Scientist: The binder covers a patch of a GIY-YIG domain-containing protein from unclassified Candidatus Aminicenantes, where greasy side chains from helices and strands meet partly charged loops.

The target sequence is MEKYSPYLLEKIRDKVPASGIYLLVLHLTRDSRLLMGRRGLINFPQGYYLYVGRAKKNLLSRLKHHLVQPTKPHWHIDYFRAKAQLKGIWLTNQTLAEDLPTAECTLAEKLRSFSATHLPQLTKLGSSDCGCPGHFIYWGKNYRKISSFLSRANYLRRIDDGLLF

The starting minibinder is MSEIERLLEKILKAKSQEEAEKYAKKLSKYSEKEIDKEIEKVVKGKREGKKKLKRKLALALIVVGLILAHENQ

Co-folded model of the target and the binder:
Amino acid sequence: MEKYSPYLLEKIRDKVPASGIYLLVLHLTRDSRLLMGRRGLINFPQGYYLYVGRAKKNLLSRLKHHLVQPTKPHWHIDYFRAKAQLKGIWLTNQTLAEDLPTAECTLAEKLRSFSATHLPQLTKLGSSDCGCPGHFIYWGKNYRKISSFLSRANYLRRIDDGLLF
Amino acid sequence: MSEIERLLEKILKAKSQEEAEKYAKKLSKYSEKEIDKEIEKVVKGKREGKKKLKRKLALALIVVGLILAHENQ
């Protein structure tokens, strides 16, 4: 089980509102076939993924949950996080907190439209509570492509300060 | 309705990525400060639905940021 420094946790705590939409940057170091709960075995190519999630309240608690690789997965993201390295945590601005489900799905769809590679096996993954095509987005093998893209997005902010790599 | 508000609405309602990029380019001639100022004017002028309108416009701004980030790769 990964341990995170108290410094990282304290820096995240100061930056996290009570609710909101968040983005996780996740890395699989090799092509993997992962058991994704009731979706069964899904083939994931090596590389970087963007996950869009939300917390109606206790956003900090939700982010702390993602900081540690789970032993008892509950959500689709938990099954993936059990095998993937967490490389970054990003938040949207605070005004979206009031309409989280619609805004979450809109952002996921727009982010998917900007990714270079469509993976049909990711369809509907992580979207059990909505009708959108899914909250997992493959971004390719080059970290700089996703990290530079997110850094140029004016209304997203990185909260881990690079301490996750 | 101001040009900024109109463009943000069109970006949210766009039916293709090409259409959304067209409107985002038009919006990019305004500074972030000008856009924020105009949004506050629009929200301040309404009694009912202020929170809902503010959320919609904030979402549109995030989408614009993503579009422009993509175009500048």

How do they meet?

Colleague: Mainly through the binder's fourth helix, which runs from target E98 past L107 to F149. However plausible, every structure and binding effect here is computed, not measured.

Scientist: The first candidate is K54S+I62Y. Binder K54 grazes target T95, and I62 rests on T92, L96 and L107. Does affinity gain?

Colleague: No, predicted affinity falls sharply, and no reliable pose emerges. Tyrosine may be too bulky there, though the two substitutions cannot be separated.

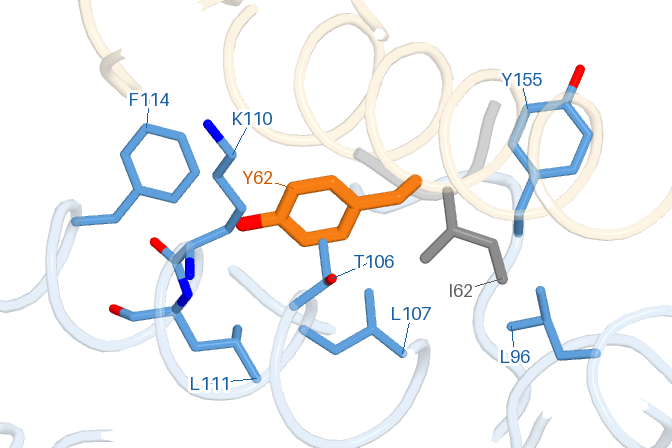
I62Y overlaid on the earlier pose near L96, L107 and Y155, with the old side chain gray, the new orange and target residues blue. Throughout, dashed lines are the polar contacts of just the one model drawn; the discussion ignores those that don't recur across predictions.

Scientist: In G65R+H70A, the glycine skims target R152, A153 and N154, and the histidine leans on F114. Which way does binding move?

Colleague: Steeply downward in the prediction, with no dependable placement. Arginine may crowd the loop or repel R152, while alanine gives up a ring against F114.

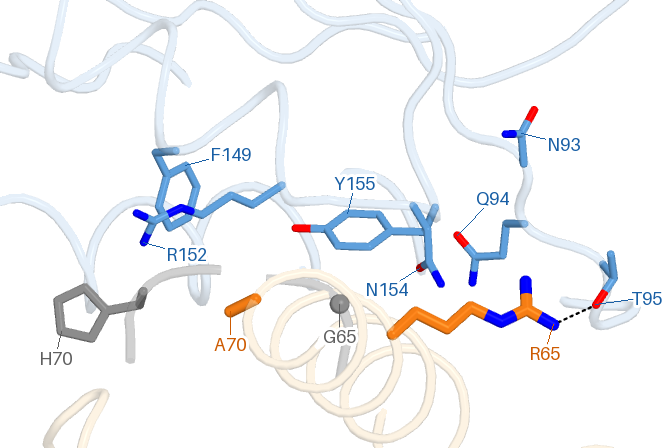
G65R+H70A with target F149, R152, N154 and Y155.

Scientist: Take E32F+R55F. Binder E32 lies against target Y155, and R55 against D99 and E98, forming a salt bridge with the latter. How is the favourability of binding affected?

Colleague: It is predicted to rise greatly, making this the incumbent. F32 meets target N154 and Y155, and F55 covers L96, E98, D99, T102 and A103. Binder D36 also hydrogen-bonds to Y155, and I62 reaches Q94. Burying more surface probably outweighs the lost salt bridge, though neither ring can take sole credit.

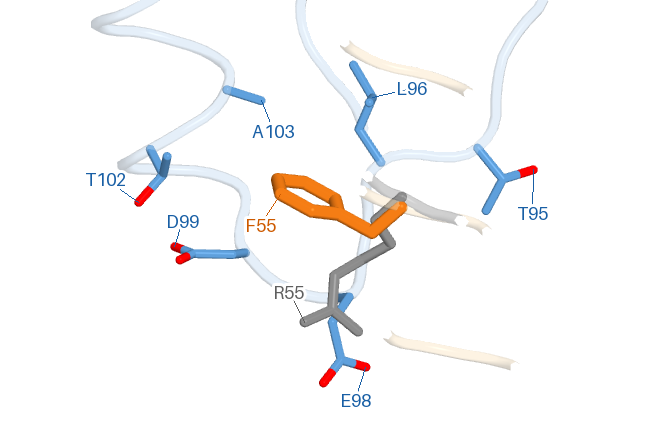
R55F with target L96, E98, D99, T102 and A103.

Scientist: Binder K51 only brushes target E98. How would K51E change engagement?

Colleague: It strengthens modelled engagement, so it joins the incumbent. E51 still only brushes E98. Binder L66 gains target L156 and I67 gains K110, while the F32–N154, D36–Y155 and I62–Q94 contacts go. The contacts don't explain why an acid beside an acid helps.

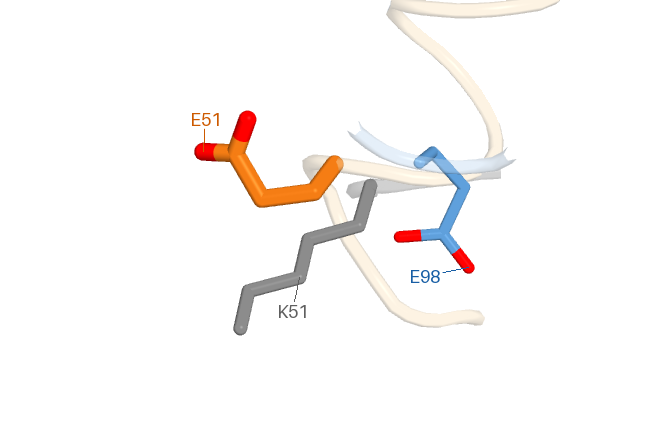
K51E beside target E98.

Scientist: Binder K52 touches target E98, and L59 sits among L96, A103, T106 and L107. Would K52H+L59Q compromise the hold?

Colleague: Yes, severely, by the prediction, and the pose is uncertain. Glutamine probably buries an unsatisfied amide among greasy neighbours, and losing the lysine's charge may contribute.

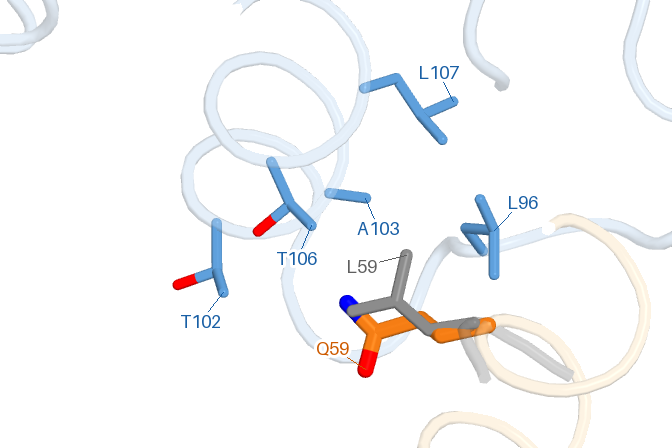
L59Q overlaid on the earlier pose near target L96, A103, T106 and L107.

Scientist: D36E+L59P changes that same leucine, plus an aspartate that hydrogen-bonds to target Q94. Is binding worse or better?

Colleague: Far worse, as computed, with no convincing arrangement. Proline lacks the backbone hydrogen a helix needs, so it may distort the main binding helix. The effect of D36E alone is unknown.

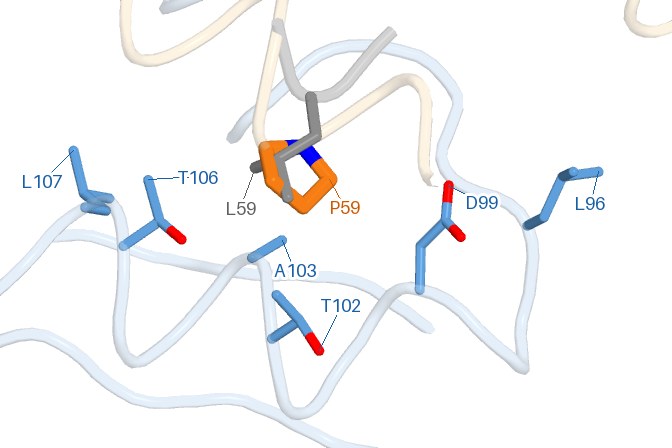
L59P with target L96, A103, T106 and L107.

Scientist: Binder N72 hardly reaches target R152. Is N72E a gain-of-affinity substitution?

Colleague: No, expected affinity drops heavily. E72 does pack against R152 and form a salt bridge, but the binder shifts and its K52 leaves target E98. Perhaps an exposed ion pair is worth less than the original seating.

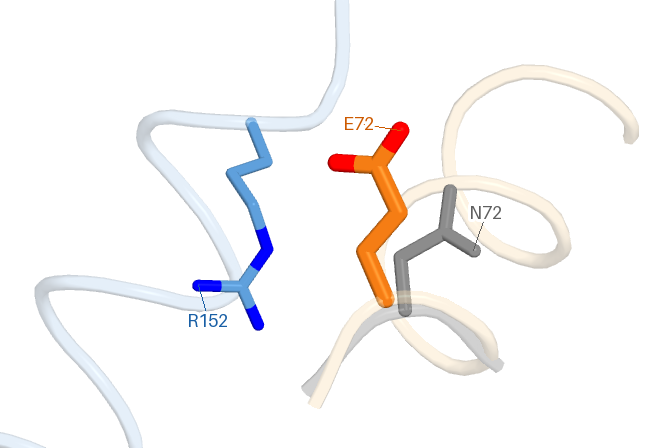
N72E beside target R152.

Scientist: With K52R+G65W, the lysine starts against target E98 and the glycine just short of A153. Where does binding go?

Colleague: Predicted binding goes far down. R52 meets target L100, and W65 covers A153, N154 and Y155. The pose moves, taking binder F55 off E98 and D99, and I62 off L96. As with arginine, bulk at 65 may prevent the helix from lying close.

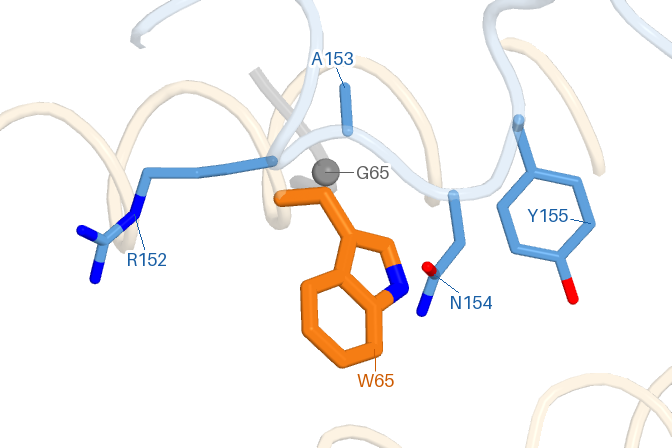
G65W with target R152, A153, N154 and Y155.

Scientist: In L59D+L66F, binder L59 lies on the patch around target A103, and L66 touches L111, F149 and L156. What happens to favourability?

Colleague: It plunges in the model, leaving no trustworthy pose. Burying aspartate's charge is a likely cause, which could mask whatever F66 does.

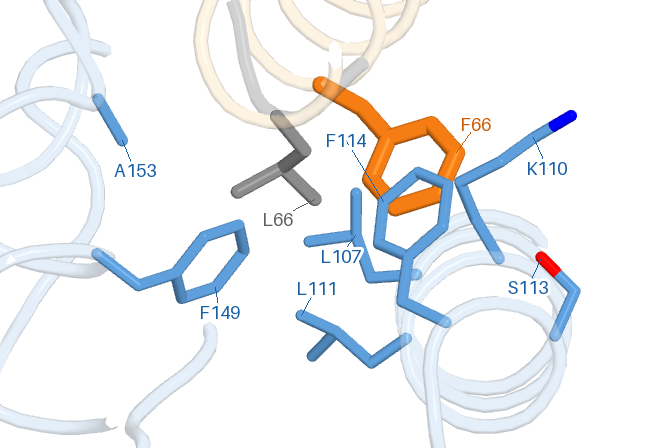
L66F overlaid on the earlier pose near target L107, L111, F114 and F149.

Scientist: Consider Q17D+A69V. Binder Q17 now has no lasting target contact. A69 nestles against target F149, R152 and A153, its backbone hydrogen-bonding to R152. How does engagement change?

Colleague: Predicted engagement weakens greatly, and the placement is unreliable. Branched valine may not fit so close an approach, although D17 could share the blame.

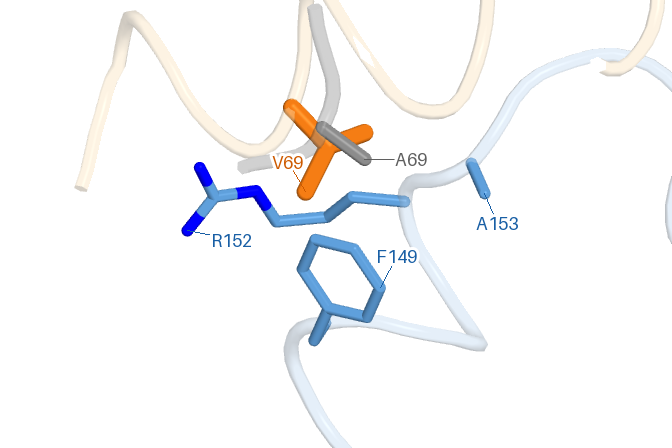
A69V with target F149, R152 and A153.

Scientist: Binder I62 now contacts target T92, L96, L107 and Y155. Would I62F loosen the hold?

Colleague: Yes, the computed hold is much poorer, with no settled pose. This substitution stands alone and stays hydrophobic, suggesting that shape matters: the site may have no room for a ring, consistent with the tyrosine result.

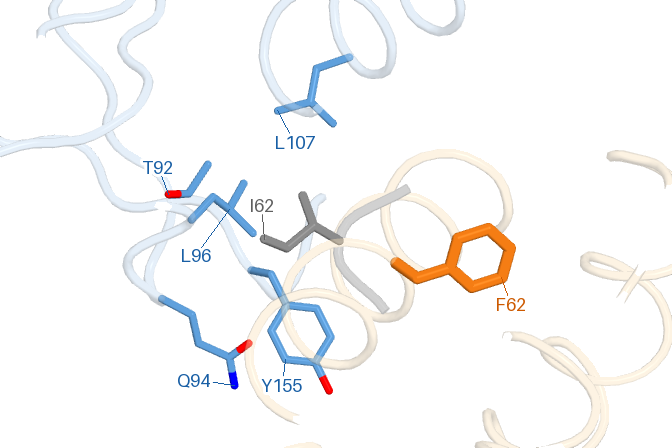
I62F overlaid on the earlier pose near target T92, L96, L107 and Y155.

Scientist: K52E+I62V shortens that isoleucine and reverses the charge touching target E98. Better or worse?

Colleague: Much worse in the prediction, which again cannot place the binder with confidence. Valine may underfill the site, E52 may repel E98, or both.

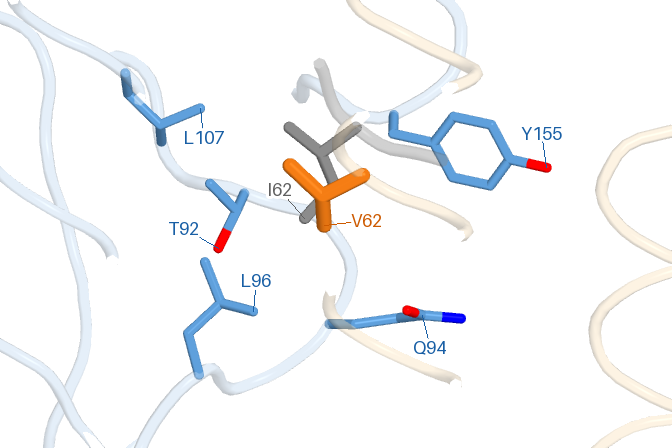
I62V overlaid on the earlier pose near target T92, L96, L107 and Y155.

Scientist: In E21W+L66F, binder E21 has a salt bridge to target K110, and L66 touches L111, F149 and L156. Is affinity gained?

Colleague: Yes, predicted affinity improves, and both enter the incumbent. W21 lies against target K110, while F66 keeps the leucine's partners and adds L107 and A153. Tryptophan can cover lysine's hydrocarbon stem, and phenylalanine plausibly fills its hollow better. Their shares are unknown, but this points to L59D as the earlier problem.

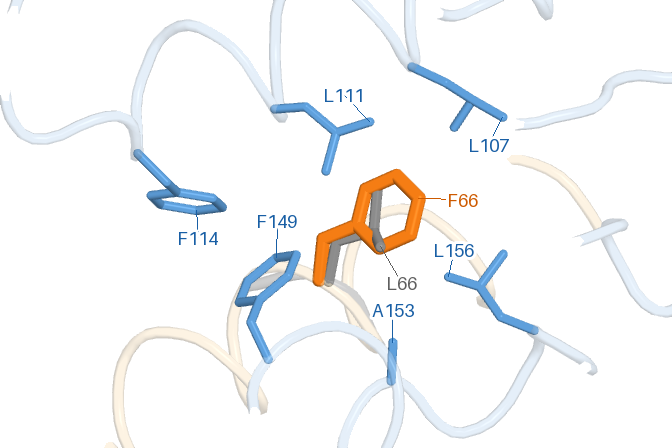
L66F with target L107, L111, F149, A153 and L156.

Scientist: F55N+F66W replaces the ring on target L96, E98, D99 and A103, and the ring in that hollow. Which direction does binding take?

Colleague: Sharply downward, as modelled. N55 touches target Q94 and L96. W66 reaches target L50, L111, F114, S115, I137, W139 and F149, hydrogen-bonding to the L111 backbone. The binder shifts: its L12 and A14 backbones bond to K110 and its Q17 meets F114, but W21 and I67 lose K110, and I62 loses L96. Tryptophan may fit only by displacing the helix, while asparagine covers less.

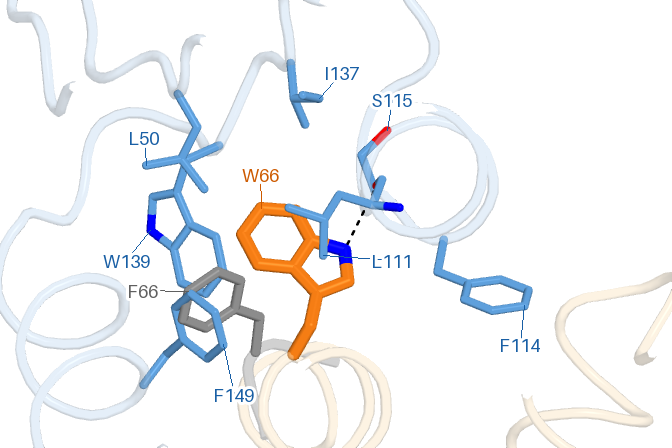
F66W, with the old binder overlaid on the new pose, near target L111, F114, W139 and F149.

Scientist: Binder L59 still sits among target L96, A103, T106 and L107. How does L59F affect favourability?

Colleague: Computed favourability falls a long way, and no firm pose is found. Together with the glutamine, proline and aspartate candidates, this suggests a site needing leucine's shape as well as its greasiness.

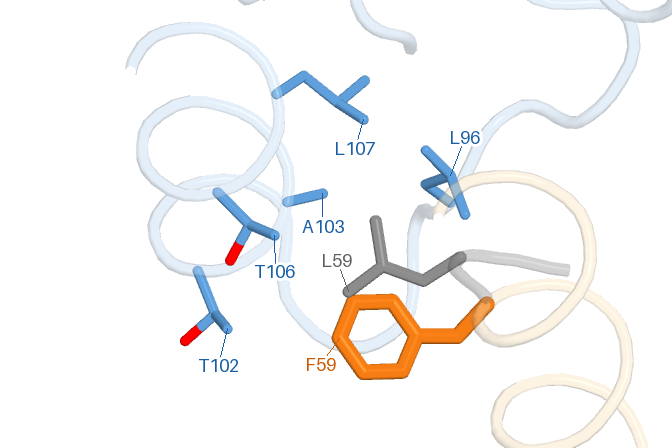
L59F overlaid on the earlier pose near target L96, A103, T106 and L107.

Scientist: F32L+F55V exchanges the rings on target Y155 and on the L96 to A103 stretch for aliphatic side chains. What becomes of engagement?

Colleague: It is expected to weaken markedly, with the pose in doubt. Smaller hydrophobic groups probably cannot cover what the flat rings do.

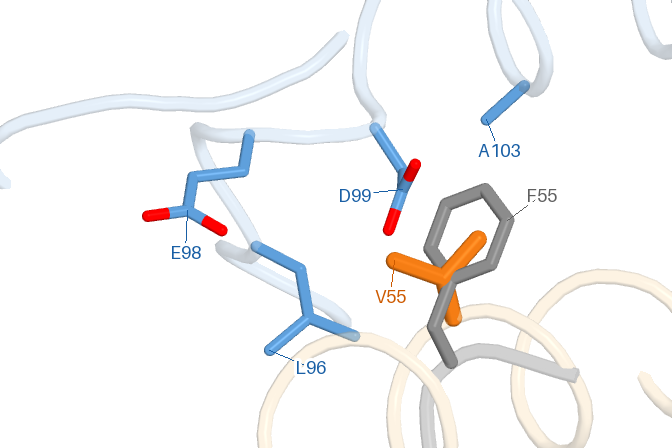
F55V with target L96, E98, D99 and A103.

Scientist: F32E+F55R returns those same two positions to their starting residues. Is the hold compromised?

Colleague: Yes, heavily, in the prediction. E32 touches target Y155 and hydrogen-bonds to N154. R55 touches T95 and L96, bonds to the T95 backbone and regains the E98 salt bridge. Binder Q17 and F66 gain F114, and H70 gains F149, but W21 and I67 lose K110. The polar bonds apparently cannot replace the pair of rings.

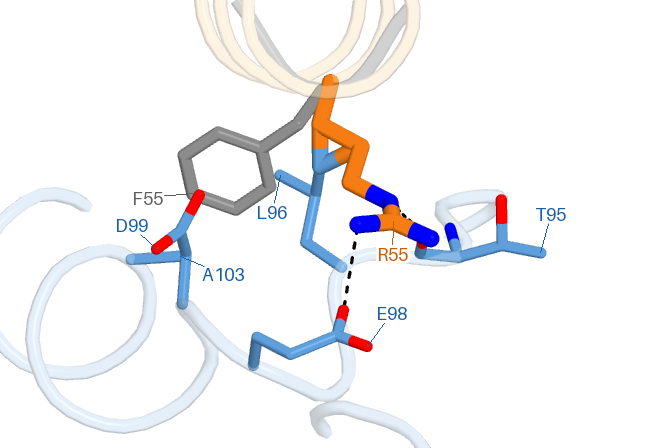
F55R with target T95, L96, E98, D99 and A103.

Scientist: In F55H+A69R, the phenylalanine covers target L96, E98, D99 and A103, and the alanine is tucked against F149, R152 and A153. Is binding worse or better?

Colleague: Predicted binding is far worse, without a credible pose. Arginine, like valine, may overfill position 69, and histidine offers a smaller, more polar ring at 55.

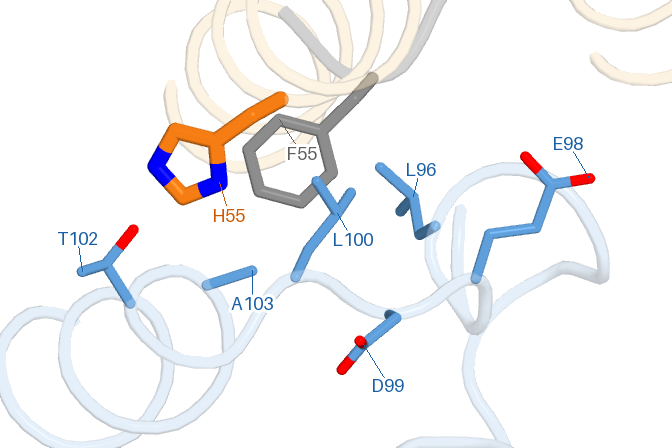
F55H with target L96, E98, D99 and A103.

Scientist: Binder F66 is surrounded by target L107, L111, F149, A153 and L156. Does F66Y raise affinity?

Colleague: No, modelled affinity is greatly reduced, and the placement becomes uncertain. The only addition is a hydroxyl, which probably finds neither room nor a partner in that hollow.

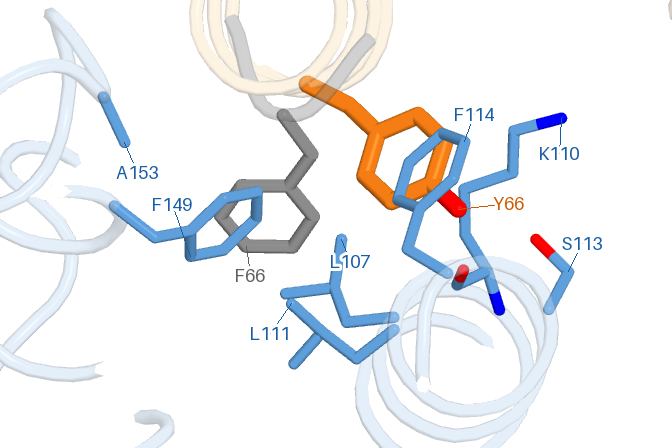
F66Y overlaid on the earlier pose near target L107, L111, F149 and A153.

Scientist: Which design is best overall?

Colleague: The one carrying E21W+E32F+K51E+R55F+L66F, predicted to bind far better than the start, with a confidently modelled interface.

Its sequence is MSEIERLLEKILKAKSQEEAWKYAKKLSKYSFKEIDKEIEKVVKGKREGKEKLKFKLALALIVVGFILAHENQ

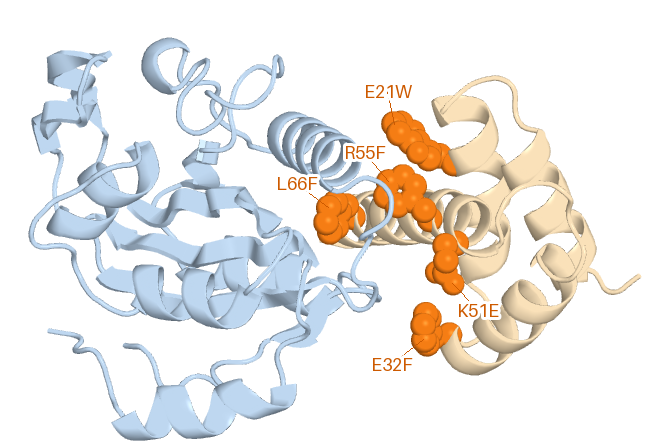
The final complex, with the target pale blue, the binder pale orange and side chains differing from the start as orange spheres.

Scientist: So what does this target want from a binder?

Colleague: The predictions favour a close-lying helix with well-fitted hydrophobic side chains: leucine at 59 against target A103 and T106, isoleucine at 62 against L96 and L107, and phenylalanine at 66 against L111 and F149. Binder V63, I67 and H70 cover target K110 and F114. Around that core they favour phenylalanines at 32 and 55, on target Y155 and the L96 loop, and tryptophan at 21, on K110, though each arrives in a pair. Glutamate at 51 helps for unclear reasons.

They argue against rings at 59 and 62, a hydroxyl on the ring at 66, and salt bridges gained at the expense of packing. Less certainly, since the evidence comes from paired substitutions, they favour keeping 65 and 69 small and avoiding tryptophan at 66 or polar residues and proline at 59.